The site on this bacterial DUF6504 domain-containing protein posed a problem of mixed chemistry. Its strands and loops set greasy methionine and aromatic side chains among polar groups and charges of both signs, so an antibody Fv had to cover hydrophobic surface without stranding their hydrogen-bonding groups. All structures and binding effects described here were predicted by computation, not measured.

Target sequence: MTFETIDEPIEVITYFDKKQMKPIRFRWRDRAYRVAAINGIWYDIKGRNREYHFHVATRESGSFELIYDSGDFVWKLGRVCLDD

Starting Fv: VH: DVQLQESGPSLVKPSQTLSLTCSVTGDSITYGYWSWIRKFPGNRLEYMGYVSSSGSAYYNPSLKSRISITRDTSKNQYYLDLNSVTTEDTATYYCANVFQFYWGQGTLVTVSA VL: DIVLTQSPATLSVTPGNSVSLSCRASQSVSKPLHWYQQKSHESPRLLIKYADQLESGIPSRFRGRGRGTRFRLSINSVETEDFGMYFCQQGYNFPLTFGGGTKLEIK

Predicted starting complex, target first:
């Protein structure tokens, strides 16, 4: 399995639980993706802000790294593997 | 609580196929990285591969075409087949999902005449 | 394959003293670097996930730090139950890989 670096802005429907934030669906290059499983959540510190990383599997097959920047309140797509 | 349980023979003869079953309870194997990992005598750990949500599999290149990982989602089980074993395949075999940090108990498989 | 080199291979310590274990990756693994403890005949026990997140139920004397290629596990005031093998594991690129381990033993 090989991830390809994409690093593009994306639109993400996000659900906030009492204790955590979850991406639910996202759109990338005019195609919608539904998050089926979250395989990992971590963050990195960028200056005074945090970048949250979500390693997800989608119902449309494939693995994605979704990145949320807490300073700018934006999402981007980091790495992608479409064919497992 | 999620549990992974390995089952299969503890002794396999050289040139035969090692076959193991992982039974998973408490979570569905439909999504995620349901994997096999082995630990050799000397404490070296090797990630063998996983079966994906599409039913396709990833195999560590070190095992080449000797390995097959399959699943049966209706039984919530996944399987390891390792062909043409030698004594160098003697190890403790774990089913695992190391992205969710689930590990089975491990089962020692000895390859010997 | 990403090679994880752990050092030292063996670390002898008197209980009560503090230790630090090293894991170095041959190329960046970002933050998905996890630390396990494994005692004889047991499954690996997760201690630290994503370099620095303490797993629920693990004593606070365990602490992880690092990102990229250099990671450390610290144990403050080692207790007798802490002796055993320690492994790092990267979850960034396939095949996932493990370090060769550090054996923590009584001095």
């Amino acid at each position: 399995m090989t991830f390809e670096t994409i690093d593009e802005p994306i639109e993400v429907i996000t659900y906030f639980d009492k204790k955590q934030m979850k991406p639910i669906r996202f759109r990338w290059r005019d195609r919608a993706y539904r998050v089926a499983a979250i395989n990992g959540i971590w963050y990195d510190i960028k200056g005074r802000n945090r970048e949250y990383h979500f390693h997800v599997a989608t119902r449309e097959s494939g693995s994605f790294e979704l990145i949320y920047d807490s300073g700018d309140f934006v999402w981007k797509l980091g790495r992608v593997c479409l064919d497992d | 609580d999620v549990q992974l349980q390995e089952s299969g023979p503890s002794l396999v003869k050289p040139s035969q196929t090692l076959s193991l079953t992982c039974s998973v309870t408490g979570d569905s194997i439909t999504y995620g990285y349901w994997s096999w990992i082995r630990k050799f005598p000397g404490n070296r750990l090797e990630y063998m591969g996983y079966v994906s949500s599409s039913g396709s599999a990833y195999y560590n290149p070190s095992l080449k075409s000797r390995i097959s990982i399959t699943r049966d989602t209706s039984k919530n089980q996944y399987y390891l087949d390792l062909n043409s074993v030698t004594t160098e395949d003697t190890a403790t075999y774990y089913c695992a999902n190391v992205f969710q940090f689930y590990w089975g108990q491990g089962t020692l498989v000895t390859v010997s005449a | 394959d990403i090679v994880l080199t752990q050092s030292p291979a063996t670390l002898s310590v008197t209980p009560g003293n503090s230790v630090s274990l090293s894991c170095r990756a041959s190329q960046s693994v970002s933050k998905p670097l996890h630390w396990y403890q494994q005692k004889s005949h047991e499954s690996p026990r997760l201690l630290i996930k994503y370099a620095d997140q303490l797993e629920s139920g693990i004593p606070s004397r365990f602490r992880g730090r690092g990102r990229g290629t250099r990671f450390r596990l610290s144990i403050n005031s080692v207790e007798t139950e802490d002796f055993g093998m320690y492994f790092c594991q990267q979850g960034y690129n396939f095949p996932l890989t493990f370090g060769g381990g550090t054996k923590l033993e009584i001095k």

Numbering ran sequentially along each chain, not by an antibody convention. The starting Fv served as the first lead.

## Variant 1: heavy-chain 33, light-chain 92

The replacements were Y to L at heavy-chain position 33 and Y to M at light-chain position 92. The first tyrosine had packed against target M1, N39 and H55 and hydrogen-bonded to H55 and S63; the second had held target R79 through packing and a backbone hydrogen bond. The calculation strongly disfavored the pair. No reliable pose emerged, so neither replacement could be singled out.

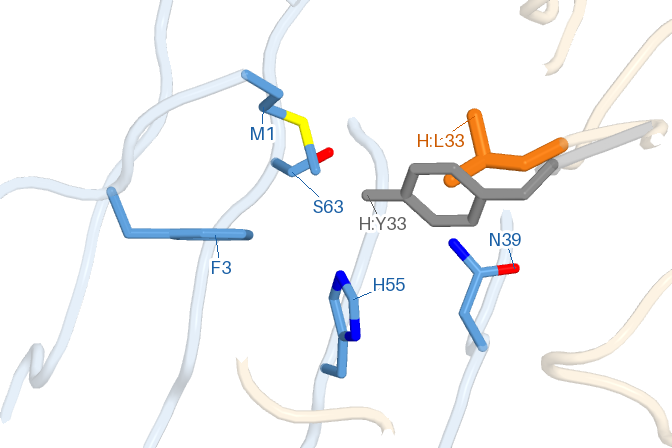
Heavy-chain Y33 (old, gray) and L33 (new, orange) near target M1, N39, H55 and S63 (blue), with the variant laid onto the earlier pose. These views use one predicted model apiece and draw its polar contacts as dashes; a bond that most other predictions lack is treated as absent in the text.

## Variant 2: heavy-chain 33

Y to F at heavy-chain position 33 removed just the hydroxyl that had bonded to target H55 and S63. The modelled interface deteriorated. The ring lay against target N39 and S63 but could not hydrogen-bond, suggesting that this polar patch wanted the hydroxyl.

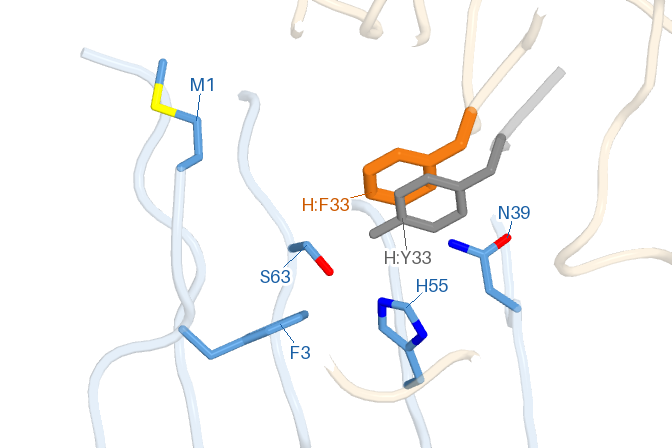
Heavy-chain Y to F at position 33, near target N39, H55 and S63.

## Variant 3: heavy-chain 54

S to N at heavy-chain position 54, in CDR-H2, replaced a serine that had grazed target S61 and D84. This was predicted to destabilize the complex. Asparagine only brushed target S61, apparently adding a polar group with no partner.

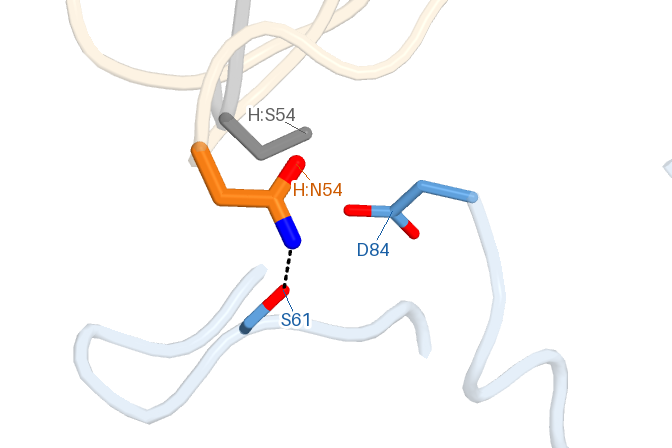
Heavy-chain S to N at position 54, near target S61 and D84.

## Variant 4: light-chain 50

Y to N at light-chain position 50, in CDR-L2, replaced a ring resting on target W42. The calculation disfavored it. Asparagine still touched W42 and bonded to the target I41 backbone, but heavy-chain Y33 lost target H55. The new bond probably could not repay that loss and the missing aromatic surface.

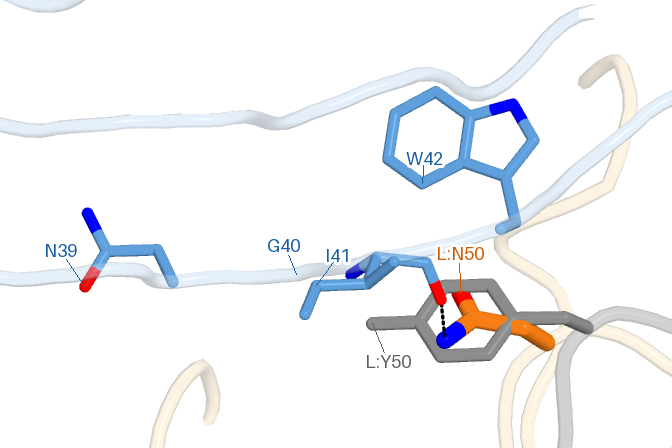
Light-chain Y to N at position 50, near target I41 and W42.

## Variant 5: heavy-chain 50 and 100

This variant combined Y to H at heavy-chain position 50 with Q to R at heavy-chain position 100. The tyrosine had packed against target M1, and the glutamine had bonded to the target I38 backbone. The modelled interface improved, and both replacements entered the current lead. Histidine only grazed target M1, arginine only grazed target I38 and N39, and heavy-chain Y33 lost its bond to target H55, so the contacts did not explain the gain.

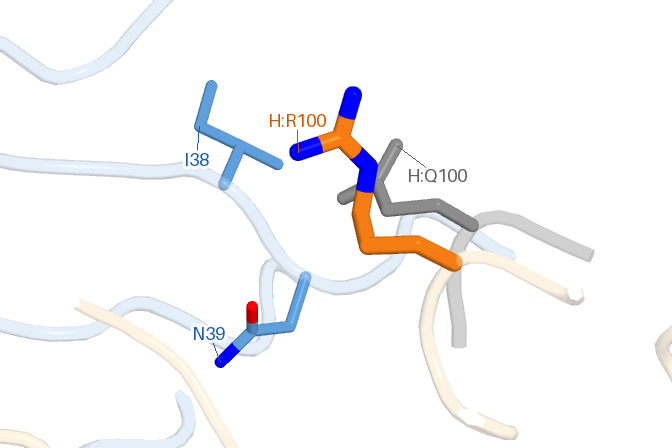
Heavy-chain Q to R at position 100, near target I38 and N39.

## Variant 6: heavy-chain 33

Y to L at heavy-chain position 33 was tried alone in the current lead, where the tyrosine bonded to target S63. The predicted destabilization was large. Leucine scarcely reached S63, probably because it lacked both the ring's length and its polar tip.

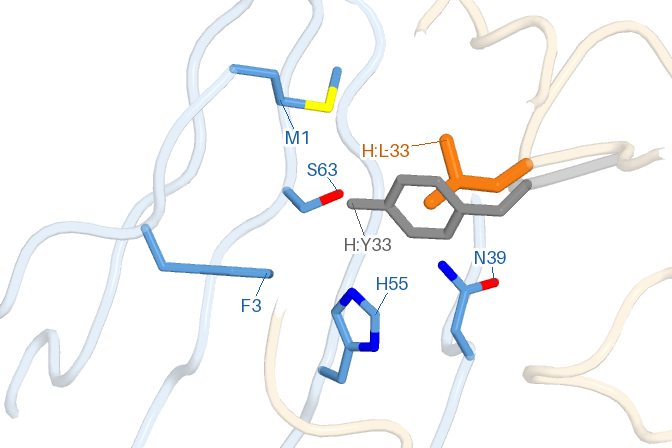
Heavy-chain Y to L at position 33, near target N39, H55 and S63.

## Variant 7: heavy-chain 52

S to D at heavy-chain position 52 replaced a hydroxyl bonded to target D83. The modelled interface deteriorated sharply. Aspartate made no lasting contact, plausibly because a hydrogen-bond donor had become a negative charge facing the target's acidic tail.

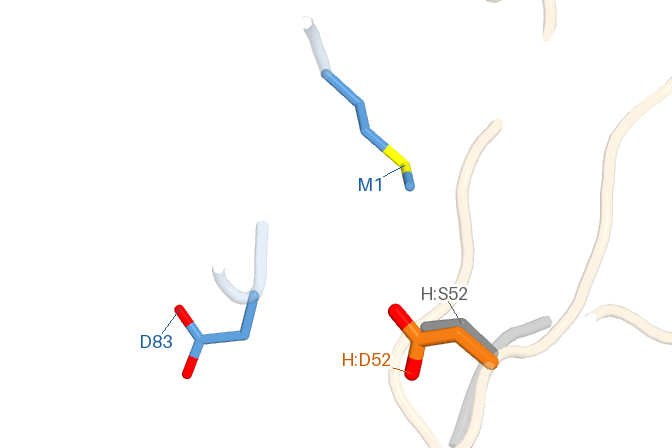
Heavy-chain S to D at position 52, near target M1 and D83.

## Variant 8: light-chain 32 and 92

P to I at light-chain position 32 came with Y to L at light-chain position 92. Proline had rested on target W42, while tyrosine had packed against target R79 and bonded to it through the backbone. The calculation disfavored the pair. All those contacts survived, leaving the decline unexplained.

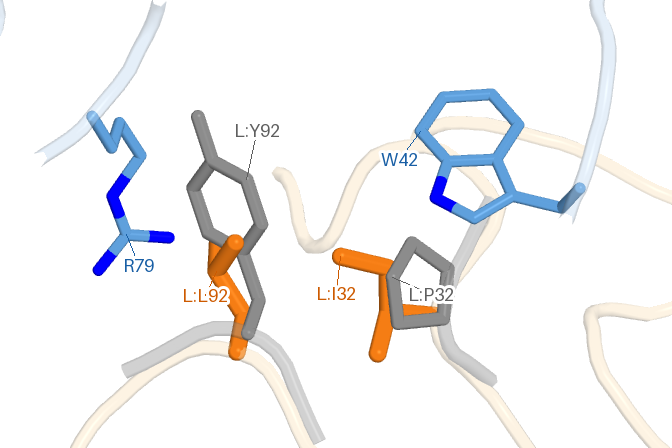
Light-chain P to I at position 32 and Y to L at position 92, near target W42 and R79.

## Variant 9: heavy-chain 32, light-chain 94

G to A at heavy-chain position 32 accompanied F to Y at light-chain position 94. Glycine had skimmed target N39, and phenylalanine had covered target M1 and F3. Together they were predicted to destabilize the complex. Alanine found no steady partner, tyrosine kept target F3 but traded M1 for C81, and heavy-chain Y33 switched its bond from target S63 to D83. Either replacement could have caused this rearrangement.

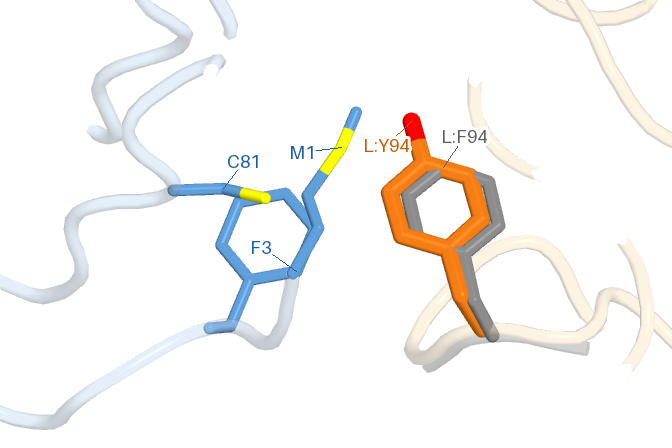
Light-chain F to Y at position 94, near target M1, F3 and C81.

## Variant 10: heavy-chain 33 and 50

The heavy-chain replacements were Y to F at position 33, which had bonded to target S63, and H to M at position 50, which had lightly touched target M1. The calculation heavily disfavored them. Both new side chains packed against target M1, but the bond to S63 was gone. Extra greasy contact apparently could not substitute for polar groups here.

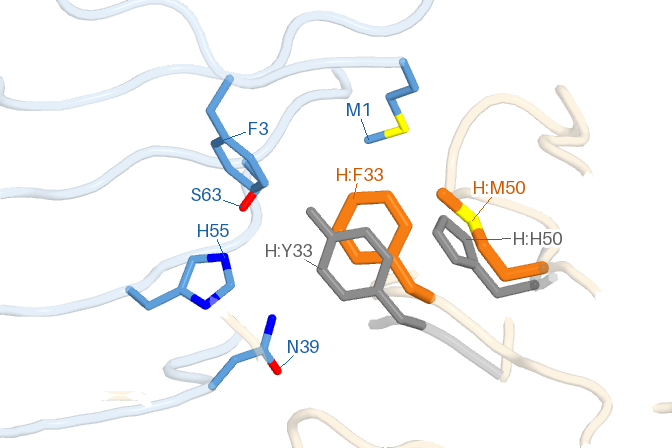
Heavy-chain Y to F at position 33 and H to M at position 50, near target M1 and S63.

## Variant 11: heavy-chain 32 and 33

G to R at heavy-chain position 32 was paired with Y to S at heavy-chain position 33. The old residues had brushed target N39 and bonded to target S63, respectively. The modelled interface deteriorated greatly. Neither newcomer held a steady contact. Serine's hydroxyl was probably too close to the backbone to reach, although arginine may have contributed to the loss.

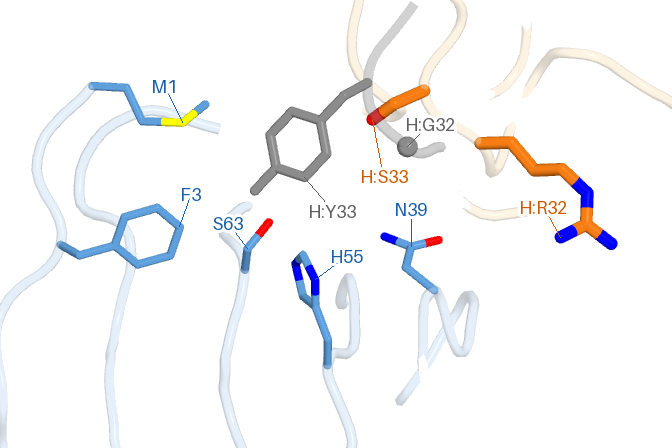
Heavy-chain G to R at position 32 and Y to S at position 33, near target N39 and S63.

## Variant 12: heavy-chain 50

H to Y at heavy-chain position 50 restored the original residue where histidine had grazed target M1. The calculation disfavored the reversal, even though tyrosine packed against M1 again and heavy-chain R100 settled against target N39. This isolated a predicted benefit of histidine alongside R100, though the contacts did not reveal why.

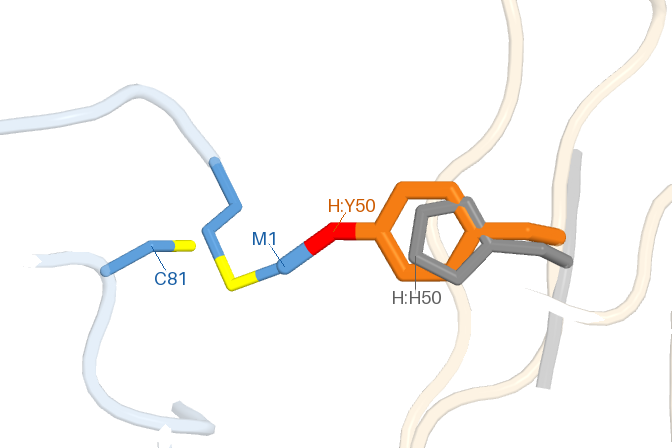
Heavy-chain H to Y at position 50, near target M1 and C81.

## Variant 13: heavy-chain 53 and 58

S to F at heavy-chain position 53 joined Y to D at heavy-chain position 58. Serine had skimmed target A57, and tyrosine had lain against target M1. The pair was predicted to destabilize the complex severely. Phenylalanine packed against target S61 and G62, while aspartate stayed on M1. A charge against methionine's greasy side chain was a plausible cost, but the effects were not separated.

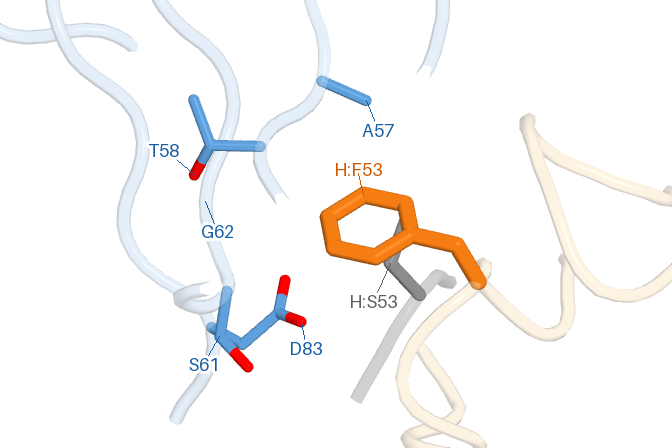
Heavy-chain S to F at position 53, near target A57, S61 and G62.

## Variant 14: heavy-chain 54

S to H at heavy-chain position 54 replaced a serine in light contact with target S61 and D83. The calculation favored it, and it was carried into the current lead. Histidine packed against target S61 and bonded to the target R59 backbone, while heavy-chain Y33 regained its bond to target H55. The imidazole seemed to offer a flat surface and a well-placed polar group, which asparagine had not managed.

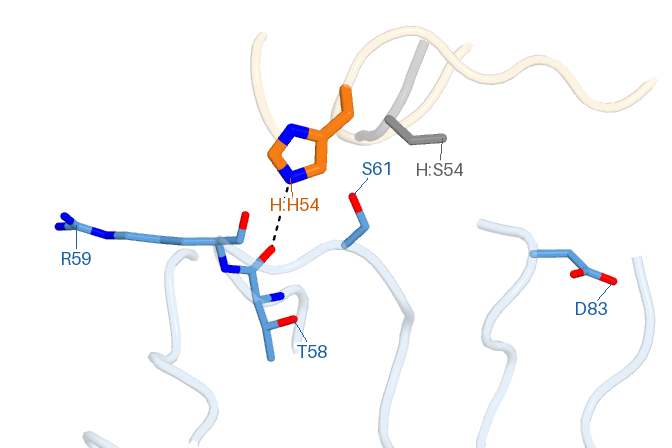
Heavy-chain S to H at position 54, near target R59 and S61.

## Variant 15: light-chain 50

Y to F at light-chain position 50 took the hydroxyl from a ring lying against target I41 and W42. The modelled interface deteriorated. Phenylalanine kept target W42 but shifted from I41 to G40, and heavy-chain Y33 lost target M1. The whole tyrosine may have helped seat the Fv, although no hydrogen bond from its hydroxyl had been evident.

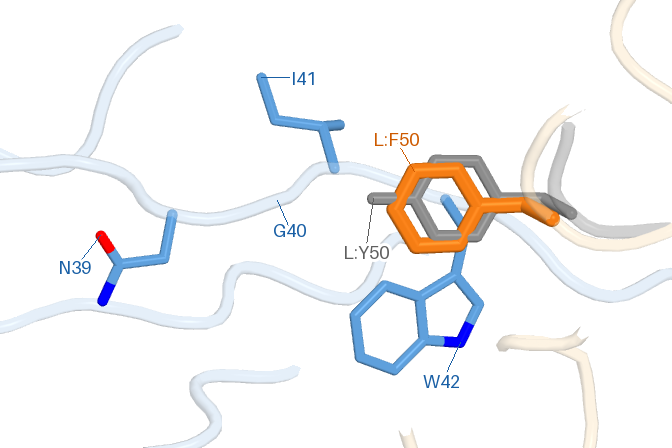
Light-chain Y to F at position 50, near target G40, I41 and W42.

## Variant 16: heavy-chain 52, light-chain 50

S to Q at heavy-chain position 52 came with Y to V at light-chain position 50. Serine had bonded to target D84, and tyrosine had covered target I41 and W42. The calculation strongly disfavored the combination. Glutamine merely brushed target M1 and S63, and valine retained only W42. The lost bond and the reduced packing probably both mattered.

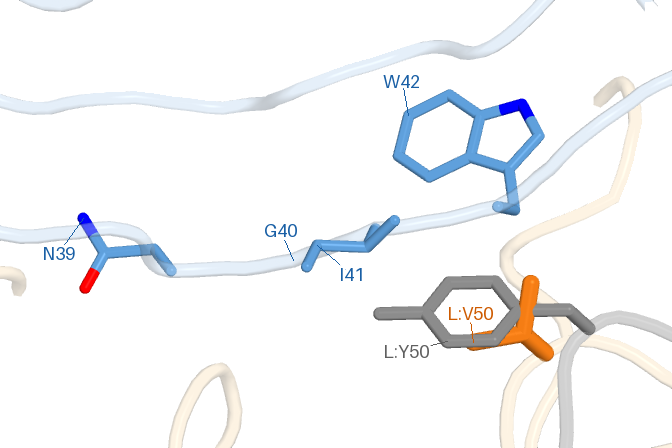
Light-chain Y to V at position 50, near target I41 and W42.

## Variant 17: heavy-chain 56 and 100

The heavy-chain replacements were S to N at position 56, which had bonded to target D84, and R to E at position 100, which had skimmed target A37, I38 and N39. A large destabilization was predicted. The Fv adopted a different pose, with asparagine grazing target K22 and glutamate lacking a steady partner. Either the lost serine bond or the charge reversal could have unseated it.

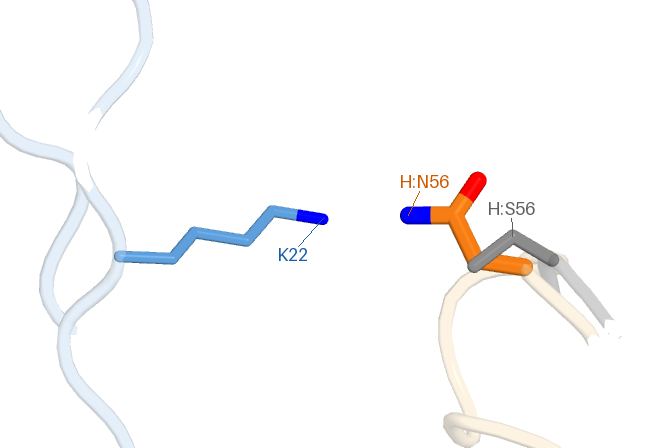
Heavy-chain S to N at position 56, near target K22, with the old binder laid onto the new pose.

## What the predictions favored

Variant 14 was the best design overall, carrying heavy-chain H50, H54 and R100. The calculation favored it over the starting Fv, with moderate confidence in its modelled interface.

Final Fv: VH: DVQLQESGPSLVKPSQTLSLTCSVTGDSITYGYWSWIRKFPGNRLEYMGHVSSHGSAYYNPSLKSRISITRDTSKNQYYLDLNSVTTEDTATYYCANVFRFYWGQGTLVTVSA VL: DIVLTQSPATLSVTPGNSVSLSCRASQSVSKPLHWYQQKSHESPRLLIKYADQLESGIPSRFRGRGRGTRFRLSINSVETEDFGMYFCQQGYNFPLTFGGGTKLEIK

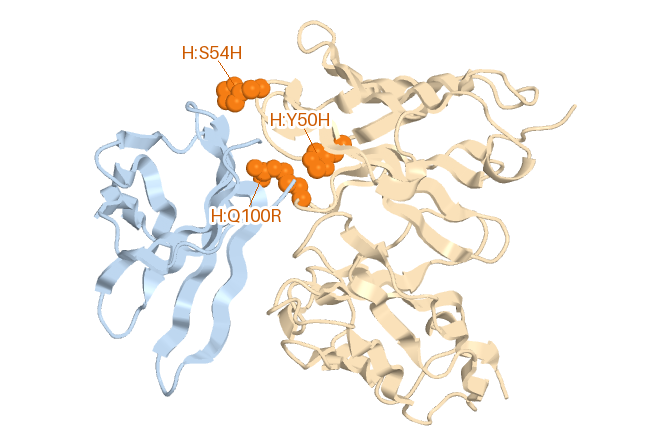
The final complex, with the target pale blue, the binder pale orange and side chains differing from the start as orange spheres.

The predictions favored rings with polar groups at several positions: heavy-chain Y33 reaching target H55 and S63, heavy-chain H54 against the target R59 backbone and S61, heavy-chain H50 beside target M1, and light-chain Y50 over target I41 and W42. The target's acidic tail appeared to suit the small hydroxyls of heavy-chain S52 and, less certainly, S56. Heavy-chain R100 was never tested alone.

Other modelled contacts were retained without individual tests. Heavy-chain Y58 and light-chain F94 covered target M1, heavy-chain F99 lay on target N39 and H55, and light-chain P32 rested on target W42. Light-chain Y92 and N93 held target R79, and light-chain R67 formed a salt bridge with target D44.

The predictions argued against removing the ring or hydroxyl of heavy-chain Y33 or light-chain Y50, placing a negative charge beside target D83 and D84, and assuming that more packing on target M1 would raise the predicted affinity.